# Reading a nanobody interface with RsfS

The starting design was a 120-residue nanobody set against the ribosomal silencing factor RsfS from Coriobacteriales. Its CDR3 lay across the target's strands and an adjoining loop, while CDR1 and CDR2 met a helical region.

Target sequence: MAVTPLELAKAAAVAADDKKATDLVLIDLCEASDVCDYFLICTAANAPQMDATVDAICEKVGANCGEKPLSIEGRAQTGWVLMDYGAVVVHVFRPEAREYFRLENLWGDAPRVDLS

Starting nanobody: QLQLVESGGGLVQAGGSMRLSCAASGTISYYLVGWHRQAPGKQRELVARIVGKTHDYDDSVKGRFTISRDNTKNTVYLQMNSLKVEDTAVYYCAALNFFGGSLGDFVIYWGQGTQVTVSS

All structures and effects on binding were computed with a model rather than measured. Numbering is sequential along each chain and follows no antibody scheme.

Binder Phe98, Phe99 and Phe106 covered a largely hydrophobic surface, and binder Arg49 hydrogen-bonded to the target's backbone. Each trial modified the working design, meaning the best so far, and was compared with it.

## 1. Arg49Phe + Phe106His

Arg49 in CDR2 hydrogen-bonded to the backbone of target Phe101 and Arg102 and rested against target Leu106. Phe106 in CDR3 lay on target Glu73, Gly74, Trp80 and Leu82, its backbone bonding to Glu73. Predicted binding was reduced.

Phe49 still reached target Leu106 but made no hydrogen bonds, and His106 only grazed target Glu73. Neighboring contacts also shifted. Lost polar anchoring and lost packing could each have contributed.

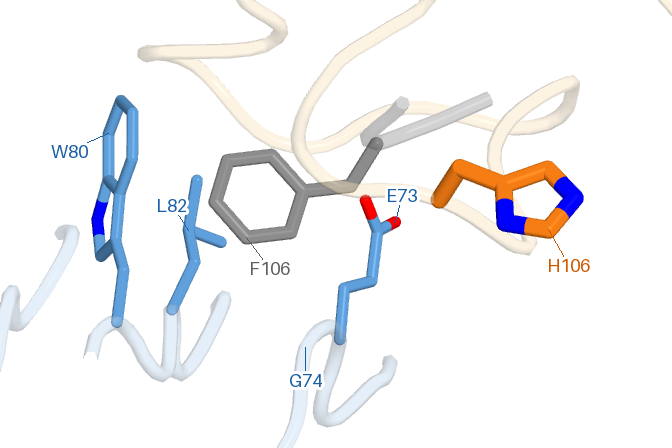
Phe106His beside target Glu73, Gly74, Trp80 and Leu82, with the old side chain gray, the new one orange and target residues blue. Each close-up shows one of several predicted models, with close polar atoms joined by dashes; the text counts only contacts that most of the models share.

## 2. Asn97Asp + Asp105Glu

In CDR3, Asn97 had no consistent target contact, and Asp105 only brushed target Glu73. The pair was predicted to destabilize the complex greatly.

The variant could not be placed reliably. The sparse original contacts did not explain this, though the loop's shape may have changed.

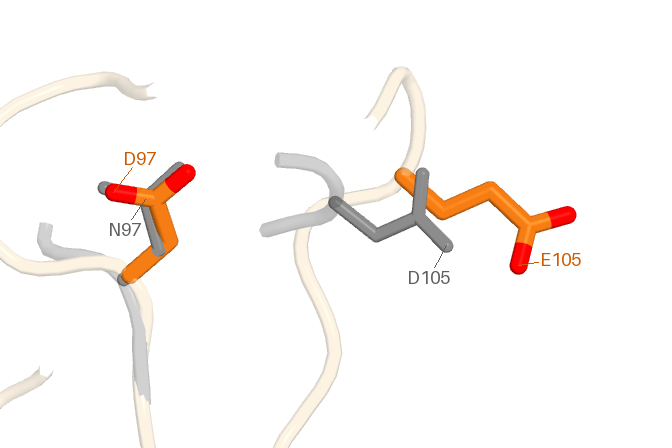
Asn97Asp + Asp105Glu overlaid on the earlier pose, with no target residue near enough to draw.

## 3. Arg49Leu + Leu96Asp

Arg49 held the backbone of target Phe101 and Arg102, while Leu96 in CDR3 leaned on target Trp80. Predicted binding fell sharply.

No dependable arrangement emerged. A leucine side chain cannot donate hydrogen bonds, and aspartate is costly to bury against an aromatic ring, so either substitution could have been responsible.

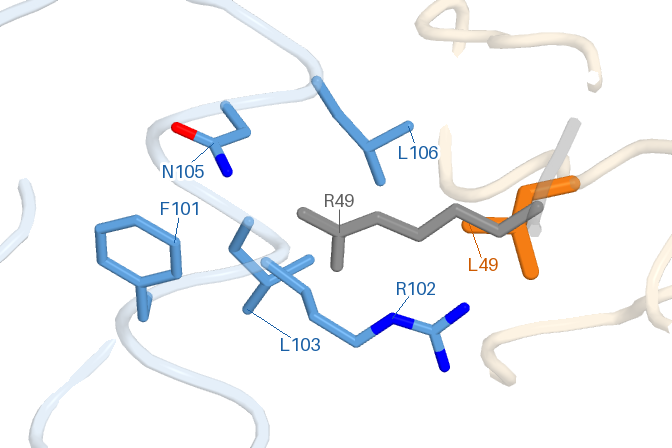
Arg49Leu with target Phe101, Arg102 and Leu106.

## 4. Leu32Ile + Gly100Ser

Leu32 in CDR1 contacted target Leu106, and Gly100 in CDR3 skimmed target Glu73, Leu82 and Asp84. Predicted binding was essentially unchanged, and the starting nanobody remained the working design.

Ile32 kept the hydrophobic contact, while Ser100 stayed peripheral. Binder Leu96 gained target Phe101, and binder Phe98 lost target Phe39 and Trp107. These shifts may have roughly balanced.

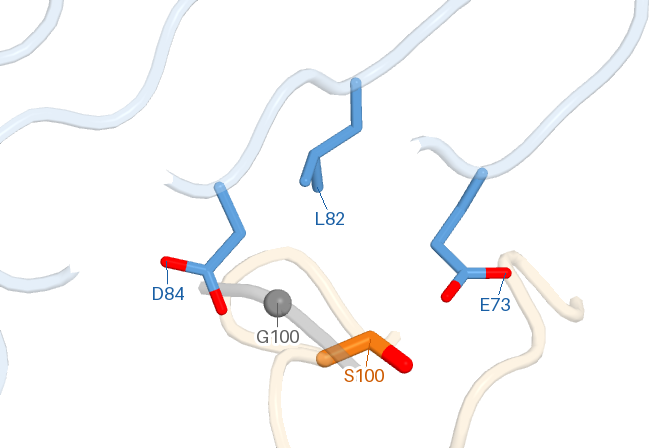
Gly100Ser near target Glu73, Leu82 and Asp84.

## 5. Arg49Ile + Phe106Ile

Arg49 bonded to the target's backbone, and Phe106 covered the patch around target Trp80. The substitutions were predicted to destabilize the complex.

The new contacts were uncertain. Isoleucine offers neither arginine's hydrogen-bond donors nor phenylalanine's flat face, and either absence may have mattered.

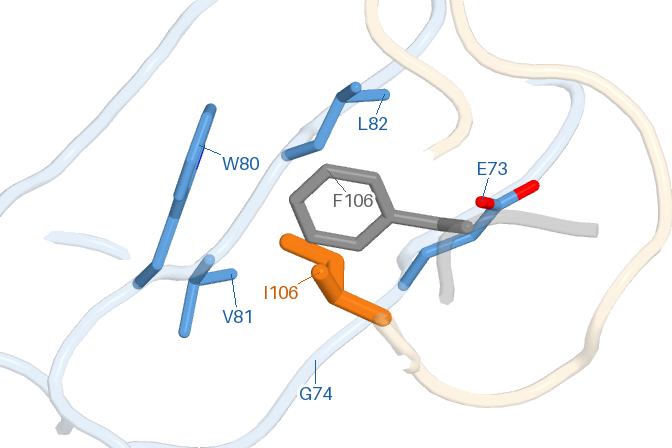
Phe106Ile with target Glu73, Gly74, Trp80 and Leu82.

## 6. Gly52Gln + Ile108Glu

Gly52 in CDR2 had no regular partner, while Ile108 in CDR3 sat against target Phe101. Predicted binding improved greatly, and both substitutions entered the working design.

Gln52 hydrogen-bonded to target Ser33 and Asp34. Binder Thr54 gained a bond to the backbone of target Leu106 and contact with target Trp107. Glu108 scarcely reached target Phe101, binder His36 left target Tyr100, and binder Gly101 lost its bond to target Glu73. Glutamine's amide, engaging a polar loop that glycine could not reach, was a plausible source of the gain, but neither substitution was tested alone.

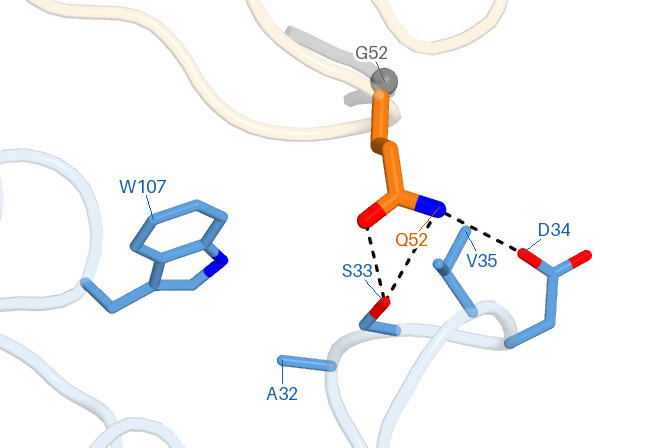
Gly52Gln beside target Ala32, Ser33, Asp34, Val35 and Trp107.

## 7. Phe99Ala + Phe106Leu

Phe99 in CDR3 nestled among target Val35, Cys36, Phe39 and Trp107, while Phe106 covered target Glu73, Gly74, Trp80 and Leu82. A large reduction in predicted binding followed.

The binder's position became uncertain. Removing both rings probably left too little hydrophobic surface to fill these patches.

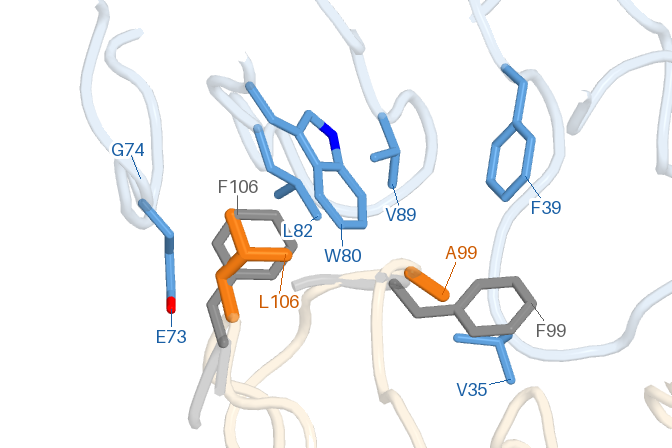
Phe99Ala + Phe106Leu with target Val35, Phe39, Trp80 and Leu82.

## 8. Phe99Met + Gly100Tyr

Phe99 occupied the patch around target Phe39, and Gly100 lightly touched target Leu82 and Asp84. This combination was predicted to destabilize the complex severely.

There was no trustworthy structure to inspect. Flexible methionine may have replaced the rigid ring poorly, or tyrosine may have crowded the loop.

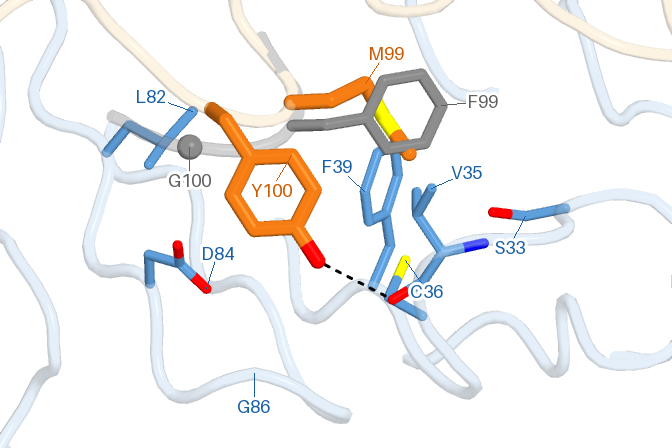
Phe99Met + Gly100Tyr near target Val35, Cys36, Phe39, Leu82 and Asp84.

## 9. Val51Ile + Phe99Leu

Val51 in CDR2 contacted target Leu106 and Trp107, and Phe99 contacted target Val35, Cys36, Phe39 and Trp107. Predicted binding was greatly reduced.

Of those target partners, Ile51 kept only Trp107, and Leu99 only Val35 and Phe39. Binder Thr54 switched its hydrogen bond to target Trp107, while target Val35 lost binder Leu103 and gained binder Gln52. Both substitutions preserved hydrophobicity, suggesting that shape mattered too.

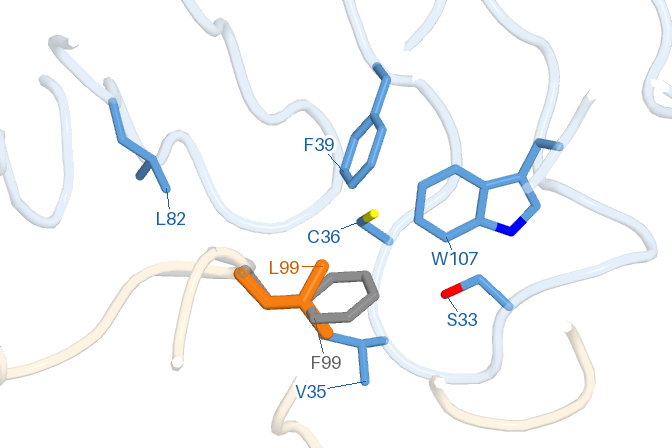
Phe99Leu among target Val35, Cys36, Phe39 and Trp107.

## 10. Arg49Lys + His55Asn

Arg49 bonded to the backbone of target Phe101 and Arg102, whereas His55, also in CDR2, had no lasting contact. Predicted binding dropped steeply.

Lys49 kept the bond to target Phe101 but lost that to Arg102, whose positive charge lay nearby. Asn55 grazed target Leu106, and binder His36 regained target Tyr100. Arginine's broad guanidinium group probably bridged the backbone better than lysine's amine, although an effect of His55Asn could not be excluded.

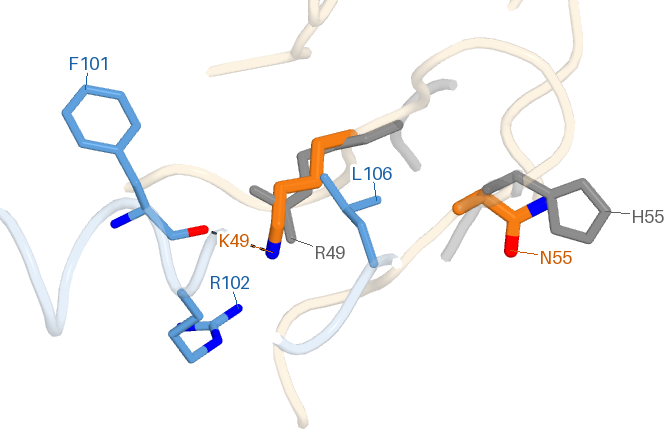
Arg49Lys + His55Asn with target Phe101, Arg102 and Leu106.

## 11. Phe98His + Phe99Asp

Phe98 in CDR3 sat among target Phe39, Trp80, His91, Leu103 and Trp107, with Phe99 alongside on target Val35 and Cys36. The pair was predicted to destabilize the complex strongly.

No reliable placement was found. Burying polar and charged groups here would likely strip them of water with little compensation.

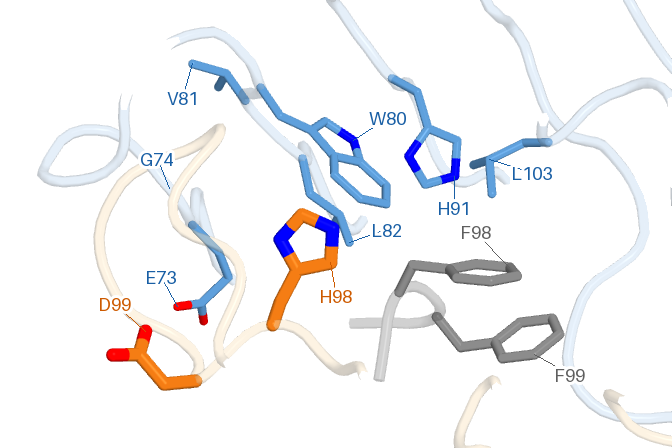
Phe98His + Phe99Asp overlaid on the earlier pose, near target Trp80, Leu82, His91 and Leu103.

## 12. Arg49Val + Phe98Asp

Arg49 gripped the target's backbone, and Phe98 filled the pocket beside target Trp80. Predicted binding was much reduced.

The resulting geometry was unresolved. Valine could not supply arginine's bonds, and aspartate was presumably ill suited to the nonpolar pocket.

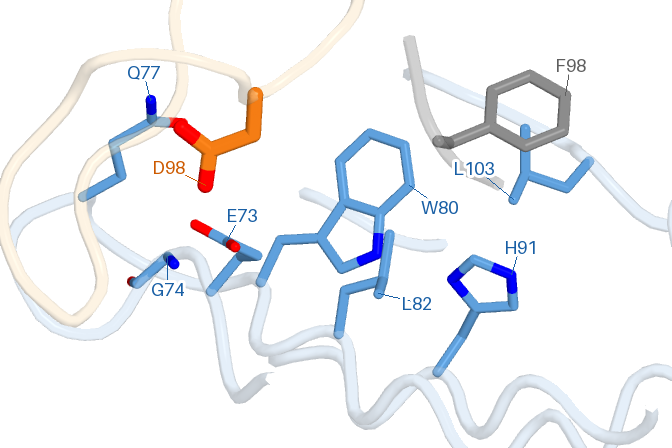
Phe98Asp superimposed on the earlier pose, with target Trp80, His91 and Leu103.

## 13. Gln52Asn + Phe99Asn

Gln52 bonded to target Ser33 and Asp34, while Phe99 covered the hydrophobic patch around target Val35. The result was a large loss of predicted binding.

New contacts could not be assigned. The shorter amide may have fallen short at position 52, while asparagine at 99 removed a large nonpolar surface.

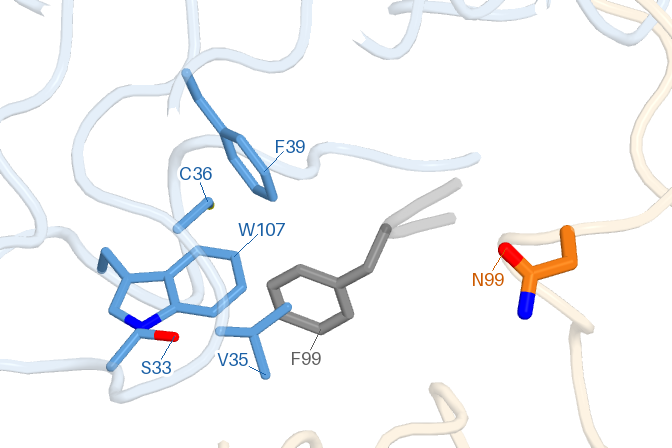
Phe99Asn laid onto the earlier pose, beside target Val35, Cys36, Phe39 and Trp107.

## 14. Phe99Val + Ser102Asp

Phe99 lay against target Val35, Cys36, Phe39 and Trp107, and Ser102 in CDR3 just reached target Asp84. These substitutions were predicted to destabilize the complex greatly.

The binding arrangement was unclear. Valine may have underfilled the patch, and Asp102 may have repelled target Asp84.

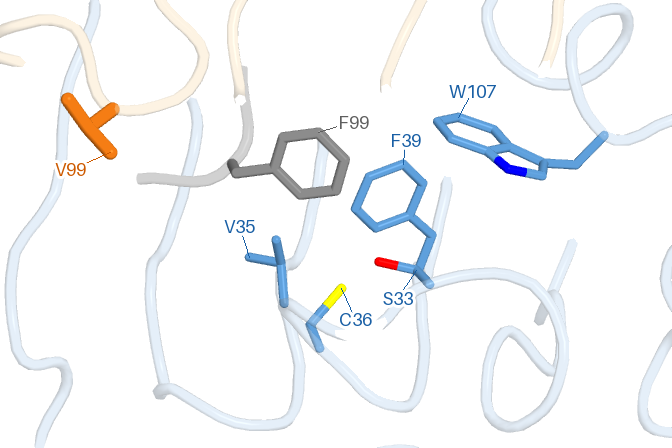
Phe99Val overlaid on the earlier pose, with target Val35, Cys36, Phe39 and Trp107.

## 15. Gln52Lys + Leu96Trp

Gln52 engaged target Ser33 and Asp34, while Leu96 touched target Trp80 and Phe101. Predicted binding declined.

Lys52 bonded instead to the backbone of target Ala32, and Trp96 kept both aromatic partners. Binder Thr54 lost its backbone bond, and both it and binder Phe98 left target Trp107. These losses apparently outweighed added contacts with target Tyr100 and Phe101.

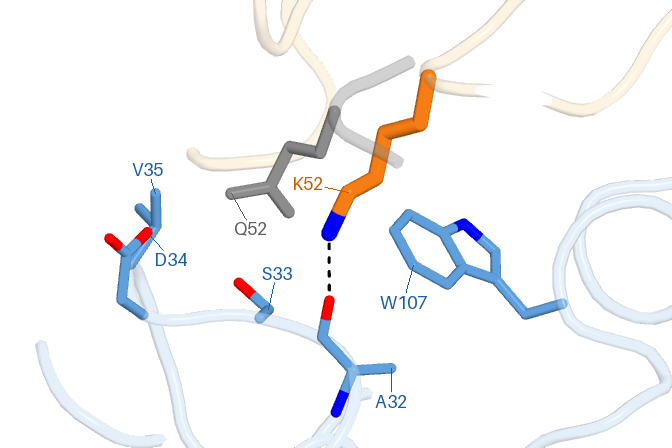
Gln52Lys near target Ala32, Ser33 and Asp34.

## 16. Phe98Ile + Gly101Ser

Phe98 contacted target Phe39, Trp80, His91, Leu103 and Trp107, while Gly101 in CDR3 skimmed target Ser71, Glu73 and Asp84. The pair was predicted to stabilize the complex and joined the working design.

Ile98 retained the hydrophobic partners and met target His91 through a backbone hydrogen bond. Ser101 bonded to target Ser71, although binder Phe99 lost target Trp107. Adding hydrogen bonds while keeping the pocket filled probably helped, but the two contributions could not be separated.

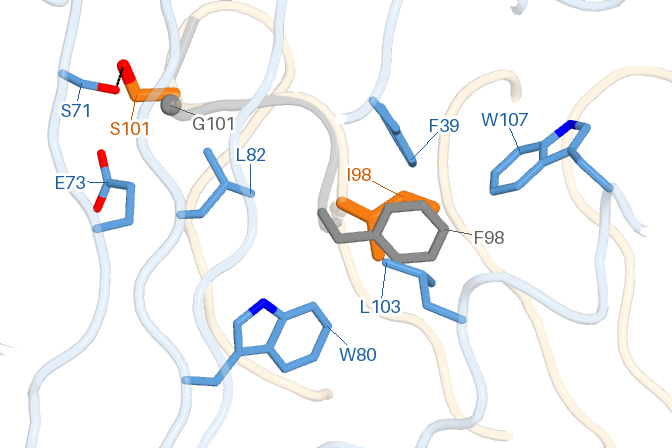
Phe98Ile + Gly101Ser with target Phe39, Ser71, Trp80, Leu103 and Trp107.

## The resulting design

The best design carried Gly52Gln + Phe98Ile + Gly101Ser + Ile108Glu. Its predicted binding was greatly improved over the start, and its interface was modelled with confidence.

Final nanobody: QLQLVESGGGLVQAGGSMRLSCAASGTISYYLVGWHRQAPGKQRELVARIVQKTHDYDDSVKGRFTISRDNTKNTVYLQMNSLKVEDTAVYYCAALNIFGSSLGDFVEYWGQGTQVTVSS

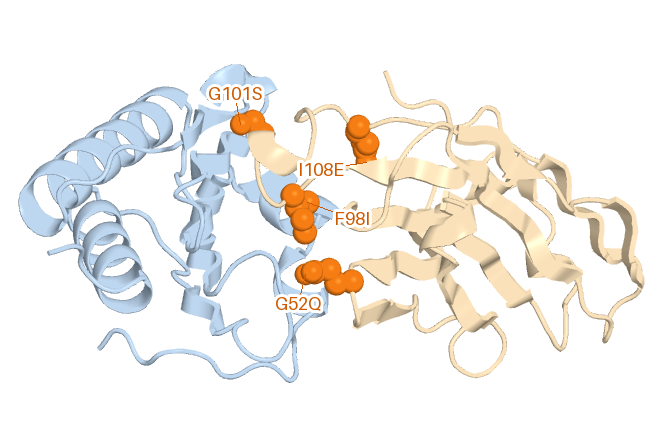
The whole final complex, with the target pale blue, the binder pale orange and side chains that differ from the start as orange spheres.

## What RsfS wants from a binder

The predictions favored a closely fitted hydrophobic center in CDR3. Binder position 98 accepted isoleucine or phenylalanine against target Phe39, Trp80, Leu103 and Trp107. Phenylalanine was favored at 99, against target Val35, Cys36 and Phe39, and at 106, over target Trp80 and Leu82.

Around this center, they favored well-placed hydrogen bonds: binder Arg49 to the backbone of target Phe101 and Arg102, binder Gln52 to target Ser33 and Asp34, and binder Ser101 to target Ser71.

Because substitutions always came in pairs, these individual preferences remained inferences. The predictions argued against polar or charged side chains at binder positions 98 and 99, and against replacing Arg49, Gln52, Phe99 or Phe106, even with residues of similar chemistry.